# Designing a nanobody against an ArnR1-like winged helix-turn-helix protein

The target, an ArnR1-like winged helix-turn-helix domain-containing protein from Lentisphaera: MNDELYRQQIEGLDYQHFLVLYWTMVAEDKREGYNITNVFDDLKLSGVTRTKQSAVSYVETLKYLQFIELREQRNRKSLYLTEHGAKALMRLGEKFDILKSNYLETVK

The starting nanobody, numbered sequentially along its chain: EVQLVESGGGLVQAGGSLRLSCVASGITASTDFMAWYRQPPGNERDWVATILGGVTKYADSVKGRFTVSRDNAKNTLYLQMNSLEPEDTATYYCWDILLKIWGQGTLVTVSS

The predicted pose of the binder on its target:
Amino acid sequence: MNDELYRQQIEGLDYQHFLVLYWTMVAEDKREGYNITNVFDDLKLSGVTRTKQSAVSYVETLKYLQFIELREQRNRKSLYLTEHGAKALMRLGEKFDILKSNYLETVK
Amino acid sequence: EVQLVESGGGLVQAGGSLRLSCVASGITASTDFMAWYRQPPGNERDWVATILGGVTKYADSVKGRFTVSRDNAKNTLYLQMNSLEPEDTATYYCWDILLKIWGQGTLVTVSS
């Protein structure tokens, strides 16, 4: 993988994408399903967006970059982190200085 | 365990100001990703403001009157409320976006 291209992909992402990756990781750790409706509800409750279209857009961006994948479970598609997505989450945590906080440890 | 405790509510005359505080306590507390909500008497909770690291967003009804700030050394989120109106009467809650936890709320009453 071209390190410069990958770095540019991460720099193009923002807090919305970090939140989606983070919540996907938390759901996987709890062995719970996490779907697009959950993403929209969480983003709306957080004041990040009021439209489902924006939530879909953030998910599609992450899927296109292969940071998440959708797996069907009981006729619903749930989000899962890829190996690249897990690395992206860590790098975004560094970008936003979140890895120095204990939030990531608390959720685990 | 993280807990959120709001304070600073009270009775204030219309046109007045109040500053609310939300203290995040616990081993891993942080105020990097937080929101303020309010619940008017007999109504649902309404979004007021959000802070995402260095970026702040406000509901249209409070833009220009309310300001979010934080003191990371004290793990405290603030809501400065100016030019208060009777319609701002509500219980105000803070919300931790990452942990998805609510504080207990603090009551603000704005009289005519």

All structures and binding effects here are computed predictions, not experimental measurements.

## 1. G53L

Gly53, in the binder's CDR2, only grazes target Tyr15. Which is predicted to bind more strongly, G53L or the parent, our starting design?

Neither; they look equivalent, so the parent stays. Leucine reaches target Phe96, but binder Val55 loses Tyr15, possibly cancelling any benefit.

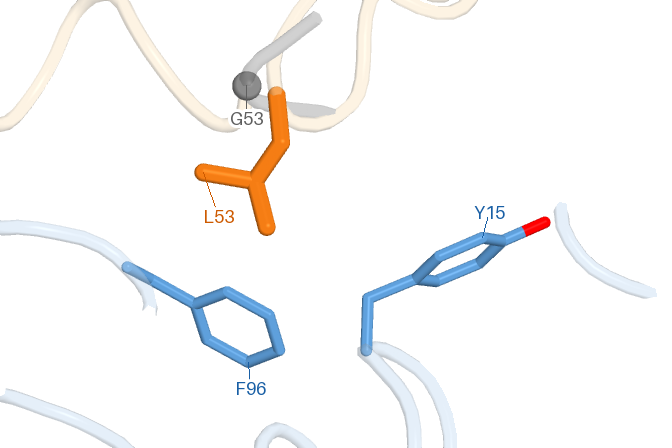
G53L near target Tyr15 and Phe96, with the old side chain gray, the new one orange and target residues blue. In every panel, a dashed line is a polar contact in that particular model; only those that persist from model to model count as bonds in the text.

## 2. T28K

Thr28, in CDR1, brushes target Asn102. Does predicted binding go up, go down or stay flat after T28K?

It stays about flat, and the change is dropped. Lysine lies against target Asn102 and Thr106, but contacts from so flexible a chain may be worth little.

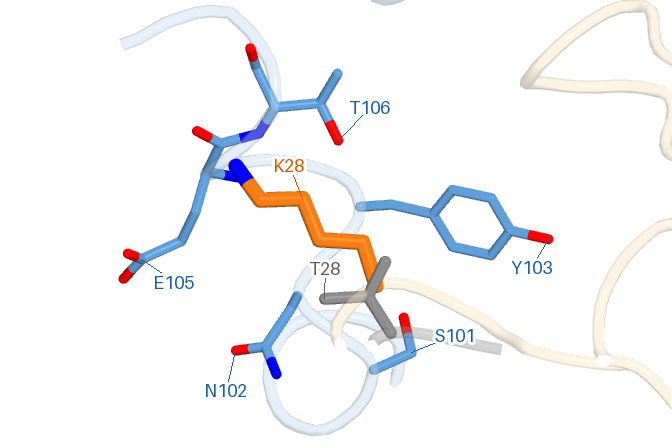
T28K beside target Asn102, Tyr103 and Thr106.

## 3. T28N and G54D

Thr28 skims target Asn102, as CDR2's Gly54 does target Tyr15. Do T28N and G54D together weaken or strengthen the modelled grip?

They strengthen it, and this variant becomes the parent. Asn28 hydrogen-bonds to Asn102 and touches target Tyr103, while the Asp54 backbone bonds to Tyr15. Better polar pairing may explain the gain, though neither change is tested alone.

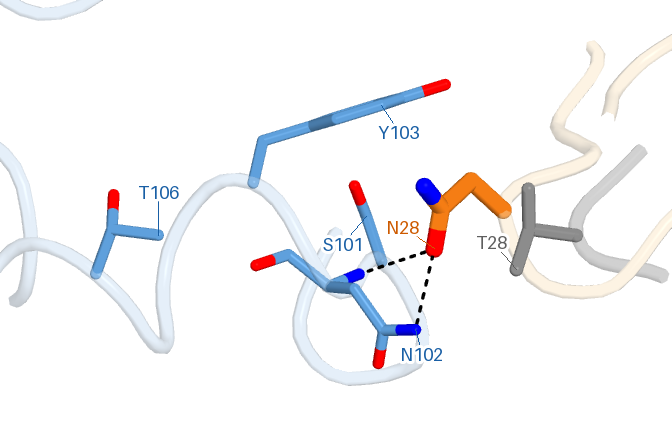
T28N beside target Asn102 and Tyr103.

## 4. F33Y

CDR1's Phe33 nestles among target Tyr15, Phe18, Leu19 and Ile98. Does the F33Y variant gain or lose predicted affinity?

It loses affinity and is set aside. Tyrosine keeps Tyr15 and Ile98 but leaves Phe18 and Leu19, and the hydrogen bonds gained in variant 3 disappear. Its hydroxyl probably fits poorly in this greasy patch.

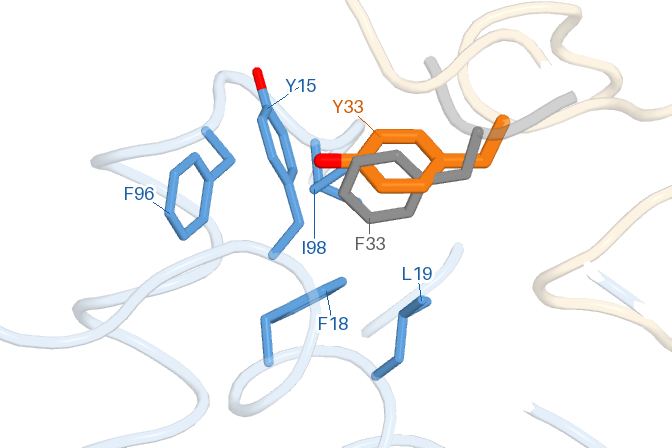
F33Y among target Tyr15, Phe18, Leu19 and Ile98.

## 5. I97G and L98Q

In CDR3, Ile97 touches target Leu19, Trp23 and Ser46, its backbone bonding to Trp23, while Leu98 meets Phe18, Leu19, Tyr22 and Tyr103. What is the predicted effect of I97G with L98Q?

Strongly negative, so the parent stays. No reliable bound structure emerges. Removing one hydrophobic side chain and making its neighbour polar probably strips the interface core, though their shares are unknown.

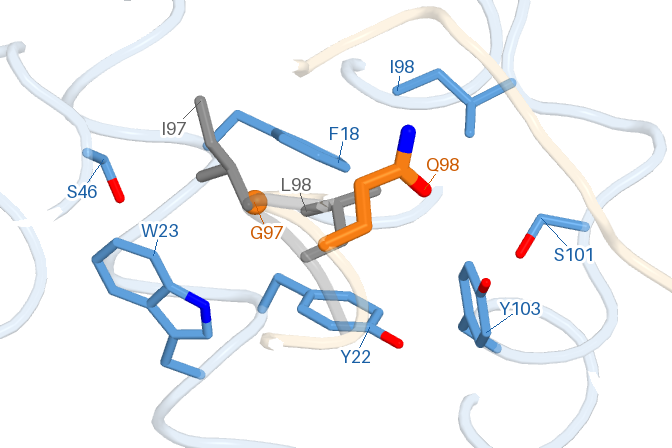
I97G and L98Q laid onto the parent's pose, near target Phe18, Tyr22, Trp23 and Tyr103.

## 6. T50L and K100H

CDR2's Thr50 hydrogen-bonds to the backbone of target Ser46. CDR3's Lys100 rests on target Trp23 and forms a salt bridge with Asp42. How does a variant with T50L and K100H bind compared with the parent?

Far more weakly in the prediction, and it is discarded. Its placement on the target is uncertain. Leucine has no hydroxyl and histidine is shorter and mostly uncharged, so either could be responsible.

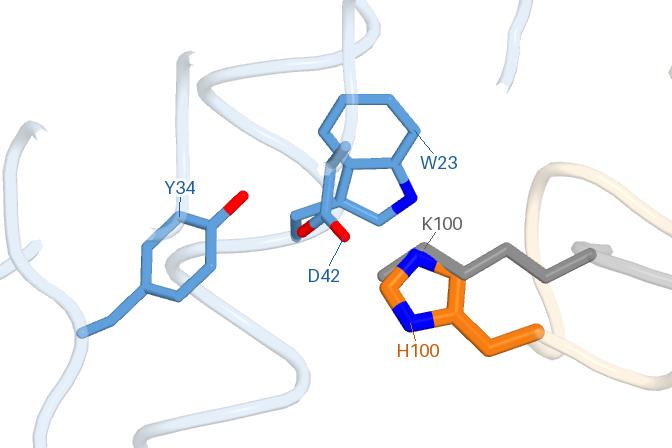
K100H near target Trp23 and Asp42.

## 7. T50L

Now only Thr50, the partner of target Ser46, changes. Which is expected to bind more strongly, T50L or the parent?

The parent, by far, and it stays. Again the complex cannot be modelled with confidence. T50L alone is enough to do this, probably by replacing a hydrogen bond with awkward bulk, so the cost of K100H remains unknown.

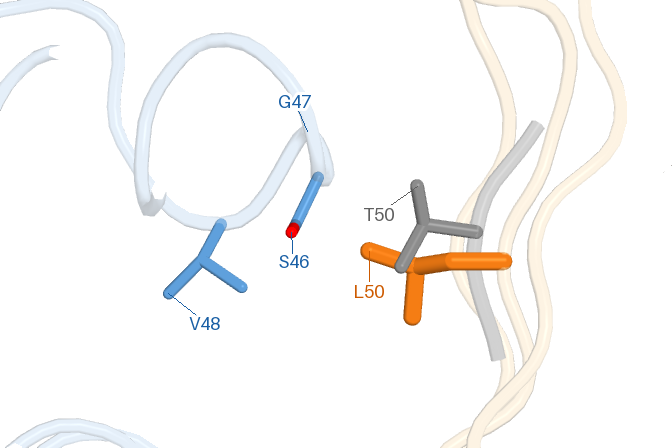
T50L beside target Ser46, Gly47 and Val48.

## 8. K57Y

Lys57, in CDR2, hydrogen-bonds to the backbone of target Val48. Is computed binding up, down or flat after K57Y?

Roughly flat, leaving the parent in place. Tyrosine bonds to target Gln16 instead, apparently an even exchange.

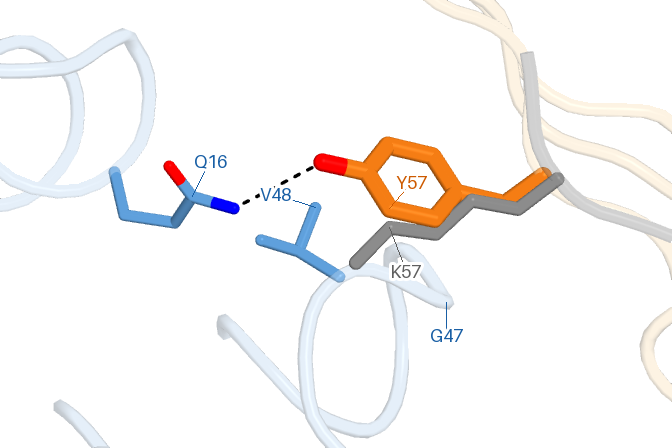
K57Y near target Gln16 and Val48.

## 9. L98I

Binder Leu98 sits against target Phe18, Leu19, Tyr22 and Tyr103. Would L98I weaken or strengthen the predicted grip?

It weakens it and is not kept. Isoleucine holds Tyr22 and Tyr103, and its backbone bonds to Trp23, but it misses Phe18 and Leu19. Branching nearer the backbone seems to fill this space less well.

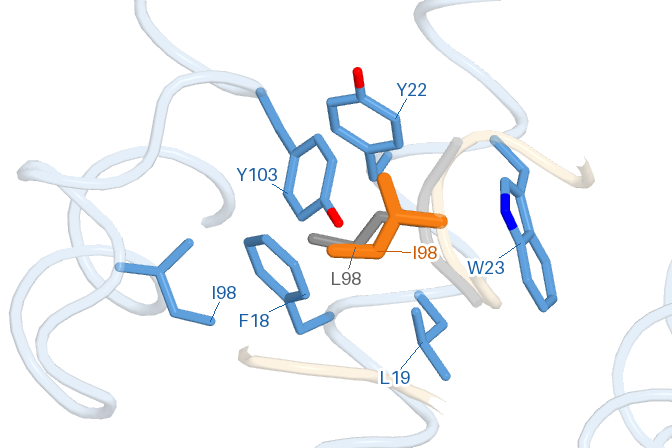
L98I among target Phe18, Leu19, Tyr22 and Tyr103.

## 10. L99Q

Leu99, in CDR3, leans on target Tyr103. Is the L99Q variant expected to gain or lose affinity?

Neither, to any clear degree, so leucine stays. Glutamine also rests on Tyr103, suggesting that a polar side chain can serve if it reaches the ring.

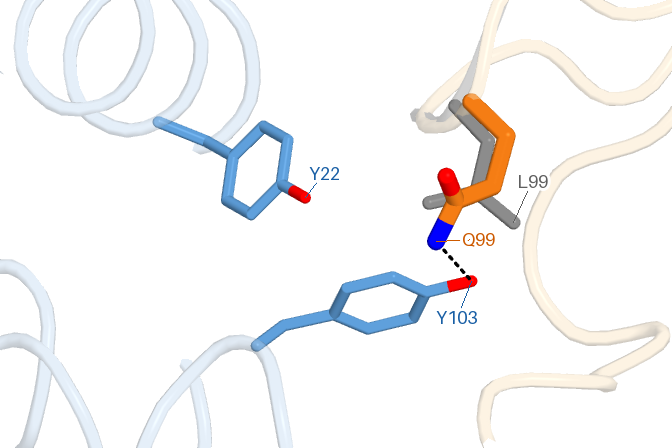
L99Q near target Tyr22 and Tyr103.

## 11. L52M

Leu52, in CDR2, contacts target Tyr15 and Val48. What is the predicted effect of L52M?

Positive, making this variant the parent. Methionine keeps both partners, and the binder's Leu98 backbone now bonds to target Trp23, although Asn28 and Lys57 lose hydrogen bonds. The flexible, unbranched chain may let the interface settle more comfortably.

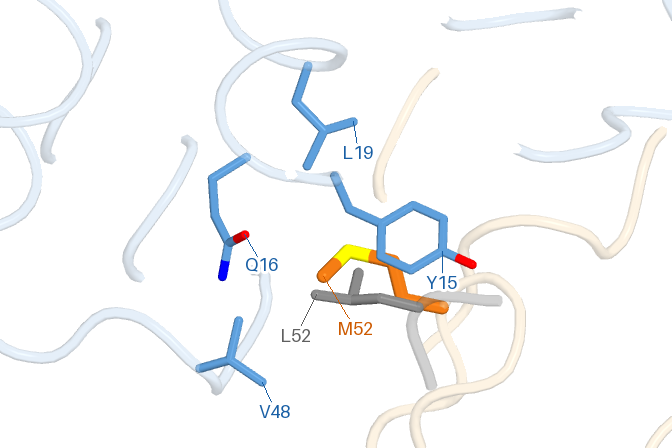
L52M between target Tyr15 and Val48.

## 12. L98I and L99I

Binder Leu98 touches target Phe18, Leu19, Tyr22 and Tyr103 and bonds to Trp23; Leu99 touches Tyr103. How does a variant with L98I and L99I compare with the parent?

It is predicted to bind much more weakly and is dropped. Position 98 again loses Phe18 and Leu19, and binder Ile97 slips off Trp23. Ile99 still meets Tyr103 and may add strain, but it is not tested alone.

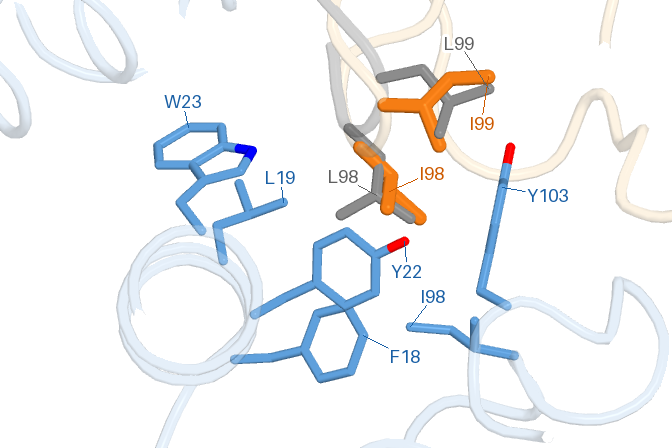
L98I and L99I near target Phe18, Leu19, Tyr22 and Tyr103.

## 13. M52I

Met52 spans target Tyr15 and Val48. Which binds more strongly in the model, M52I or the parent?

The parent, by a wide margin, so methionine stays. Isoleucine loses Val48, while binder Phe33 and Asp54 let go of Tyr15. Since leucine and methionine reach both partners, early branching is the likely problem.

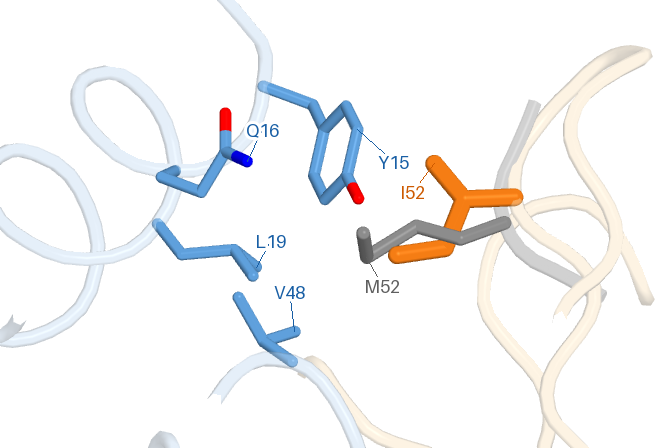
M52I near target Tyr15 and Val48.

## 14. D54S and K100T

The binder's Asp54 backbone bonds to target Tyr15, and Lys100 touches Trp23 and pairs with Asp42. Is predicted binding up, down or flat after D54S with K100T?

Sharply down, and neither change is kept. The model finds no dependable binding arrangement. Threonine cannot form the salt bridge, a plausible cause, but D54S may contribute.

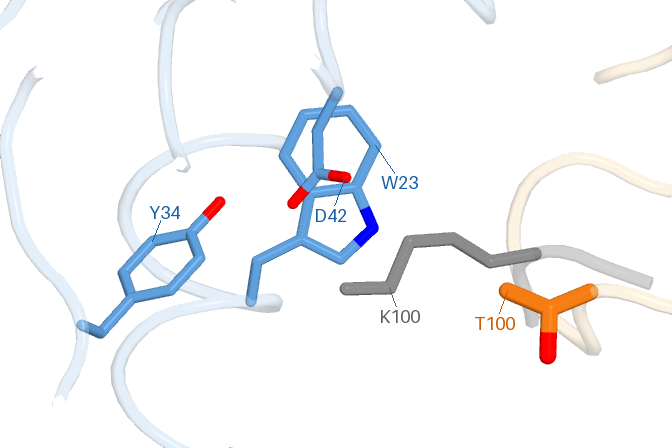
K100T near target Trp23 and Asp42.

## 15. L99S

Binder Leu99 lies against target Tyr103. Does L99S weaken or strengthen the expected grip?

It weakens it greatly, so the parent stands. Serine makes no lasting contact with the target. Because glutamine is tolerated, lost reach is a likelier explanation than polarity.

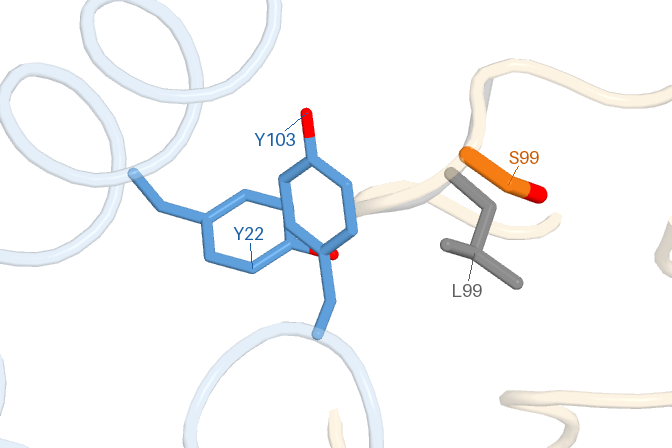
L99S near target Tyr22 and Tyr103.

## 16. F33V

Binder Phe33 contacts target Tyr15, Phe18, Leu19 and Ile98. Does F33V gain or lose computed affinity?

It loses a great deal and is discarded. No trustworthy complex is predicted. Valine is hydrophobic but probably too small to fill the ring's place.

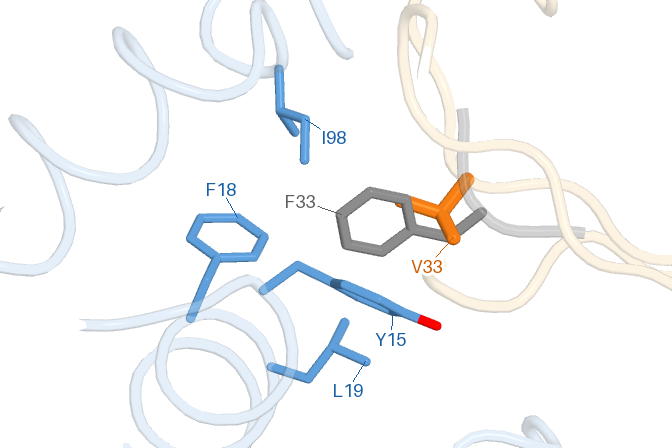
F33V among target Tyr15, Phe18, Leu19 and Ile98.

## 17. A29I

Ala29, in CDR1, has no consistent partner on the target. What is the predicted effect of A29I?

Strongly negative, so alanine stays. Isoleucine finds no partner either, leaving no direct explanation. Its bulk may reshape the loop: binder Asp32 loses target Ile98, and farther away Asp54 and Leu98 lose target Tyr15 and Tyr103, respectively.

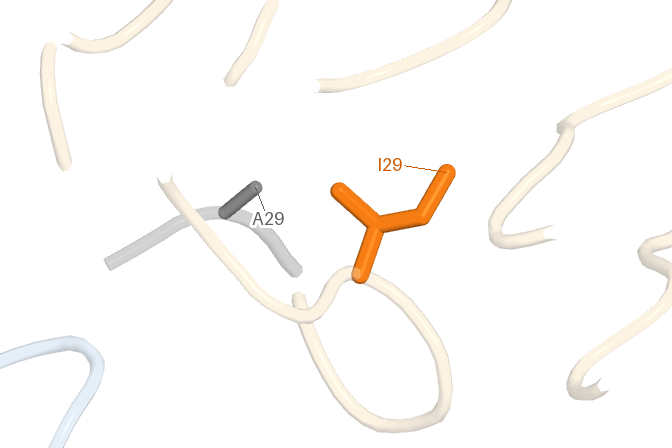
A29I, with the parent laid onto the new pose and no target residue near enough to draw.

## 18. V55Y and K57Y

In CDR2, Val55 touches target Tyr15 and Lys57 now rests against Val48. How does a variant with V55Y and K57Y bind compared with the parent?

More tightly in the prediction, and both changes are kept. The tyrosines retain those partners, perhaps covering them more broadly, though Asp54 loses its bond to Tyr15. K57Y alone is neutral in an earlier parent, which hints at Tyr55 or the combination without settling it.

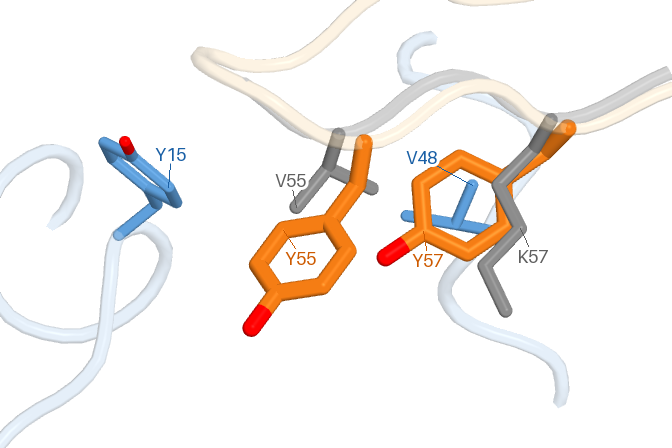
V55Y and K57Y beside target Tyr15 and Val48.

## What this target wants

Variant 18 is the best design, carrying T28N, L52M, G54D, V55Y and K57Y. It has a confidently modelled interface and is predicted to bind far better than the start.

Its sequence: EVQLVESGGGLVQAGGSLRLSCVASGINASTDFMAWYRQPPGNERDWVATIMGDYTYYADSVKGRFTVSRDNAKNTLYLQMNSLEPEDTATYYCWDILLKIWGQGTLVTVSS

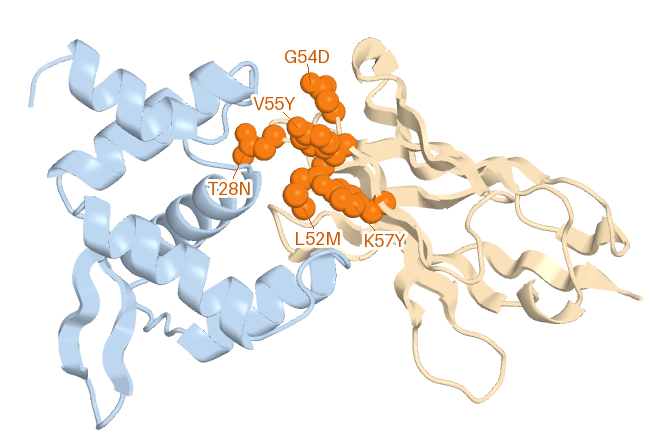
The final complex, with the target pale blue, the binder pale orange and changed side chains as orange spheres.

The predictions favor a closely fitted hydrophobic core against the target's helical face around Tyr15, Phe18, Leu19, Tyr22 and Trp23. On the binder, that means phenylalanine at 33, leucine at 98 and the original Ile97. Position 99 appears to need enough reach for target Tyr103.

Around the core, they favor Thr50 bonding to the target's Ser46 backbone and, less certainly, Lys100 pairing with Asp42. Flexible Met52 and the Tyr55–Tyr57 pair suit target Tyr15 and Val48, while Asn28 and Asp54 help when introduced together. Framework Tyr37 and Trp47 and CDR3's Trp95 contact target Leu45 or Gly47 but are never varied.

The predictions disfavor isoleucine at binder positions 29, 52 and 98, leucine at 50, serine at 99, and either a hydroxyl or a smaller side chain at 33. Against this target, shape appears to matter as much as hydrophobicity.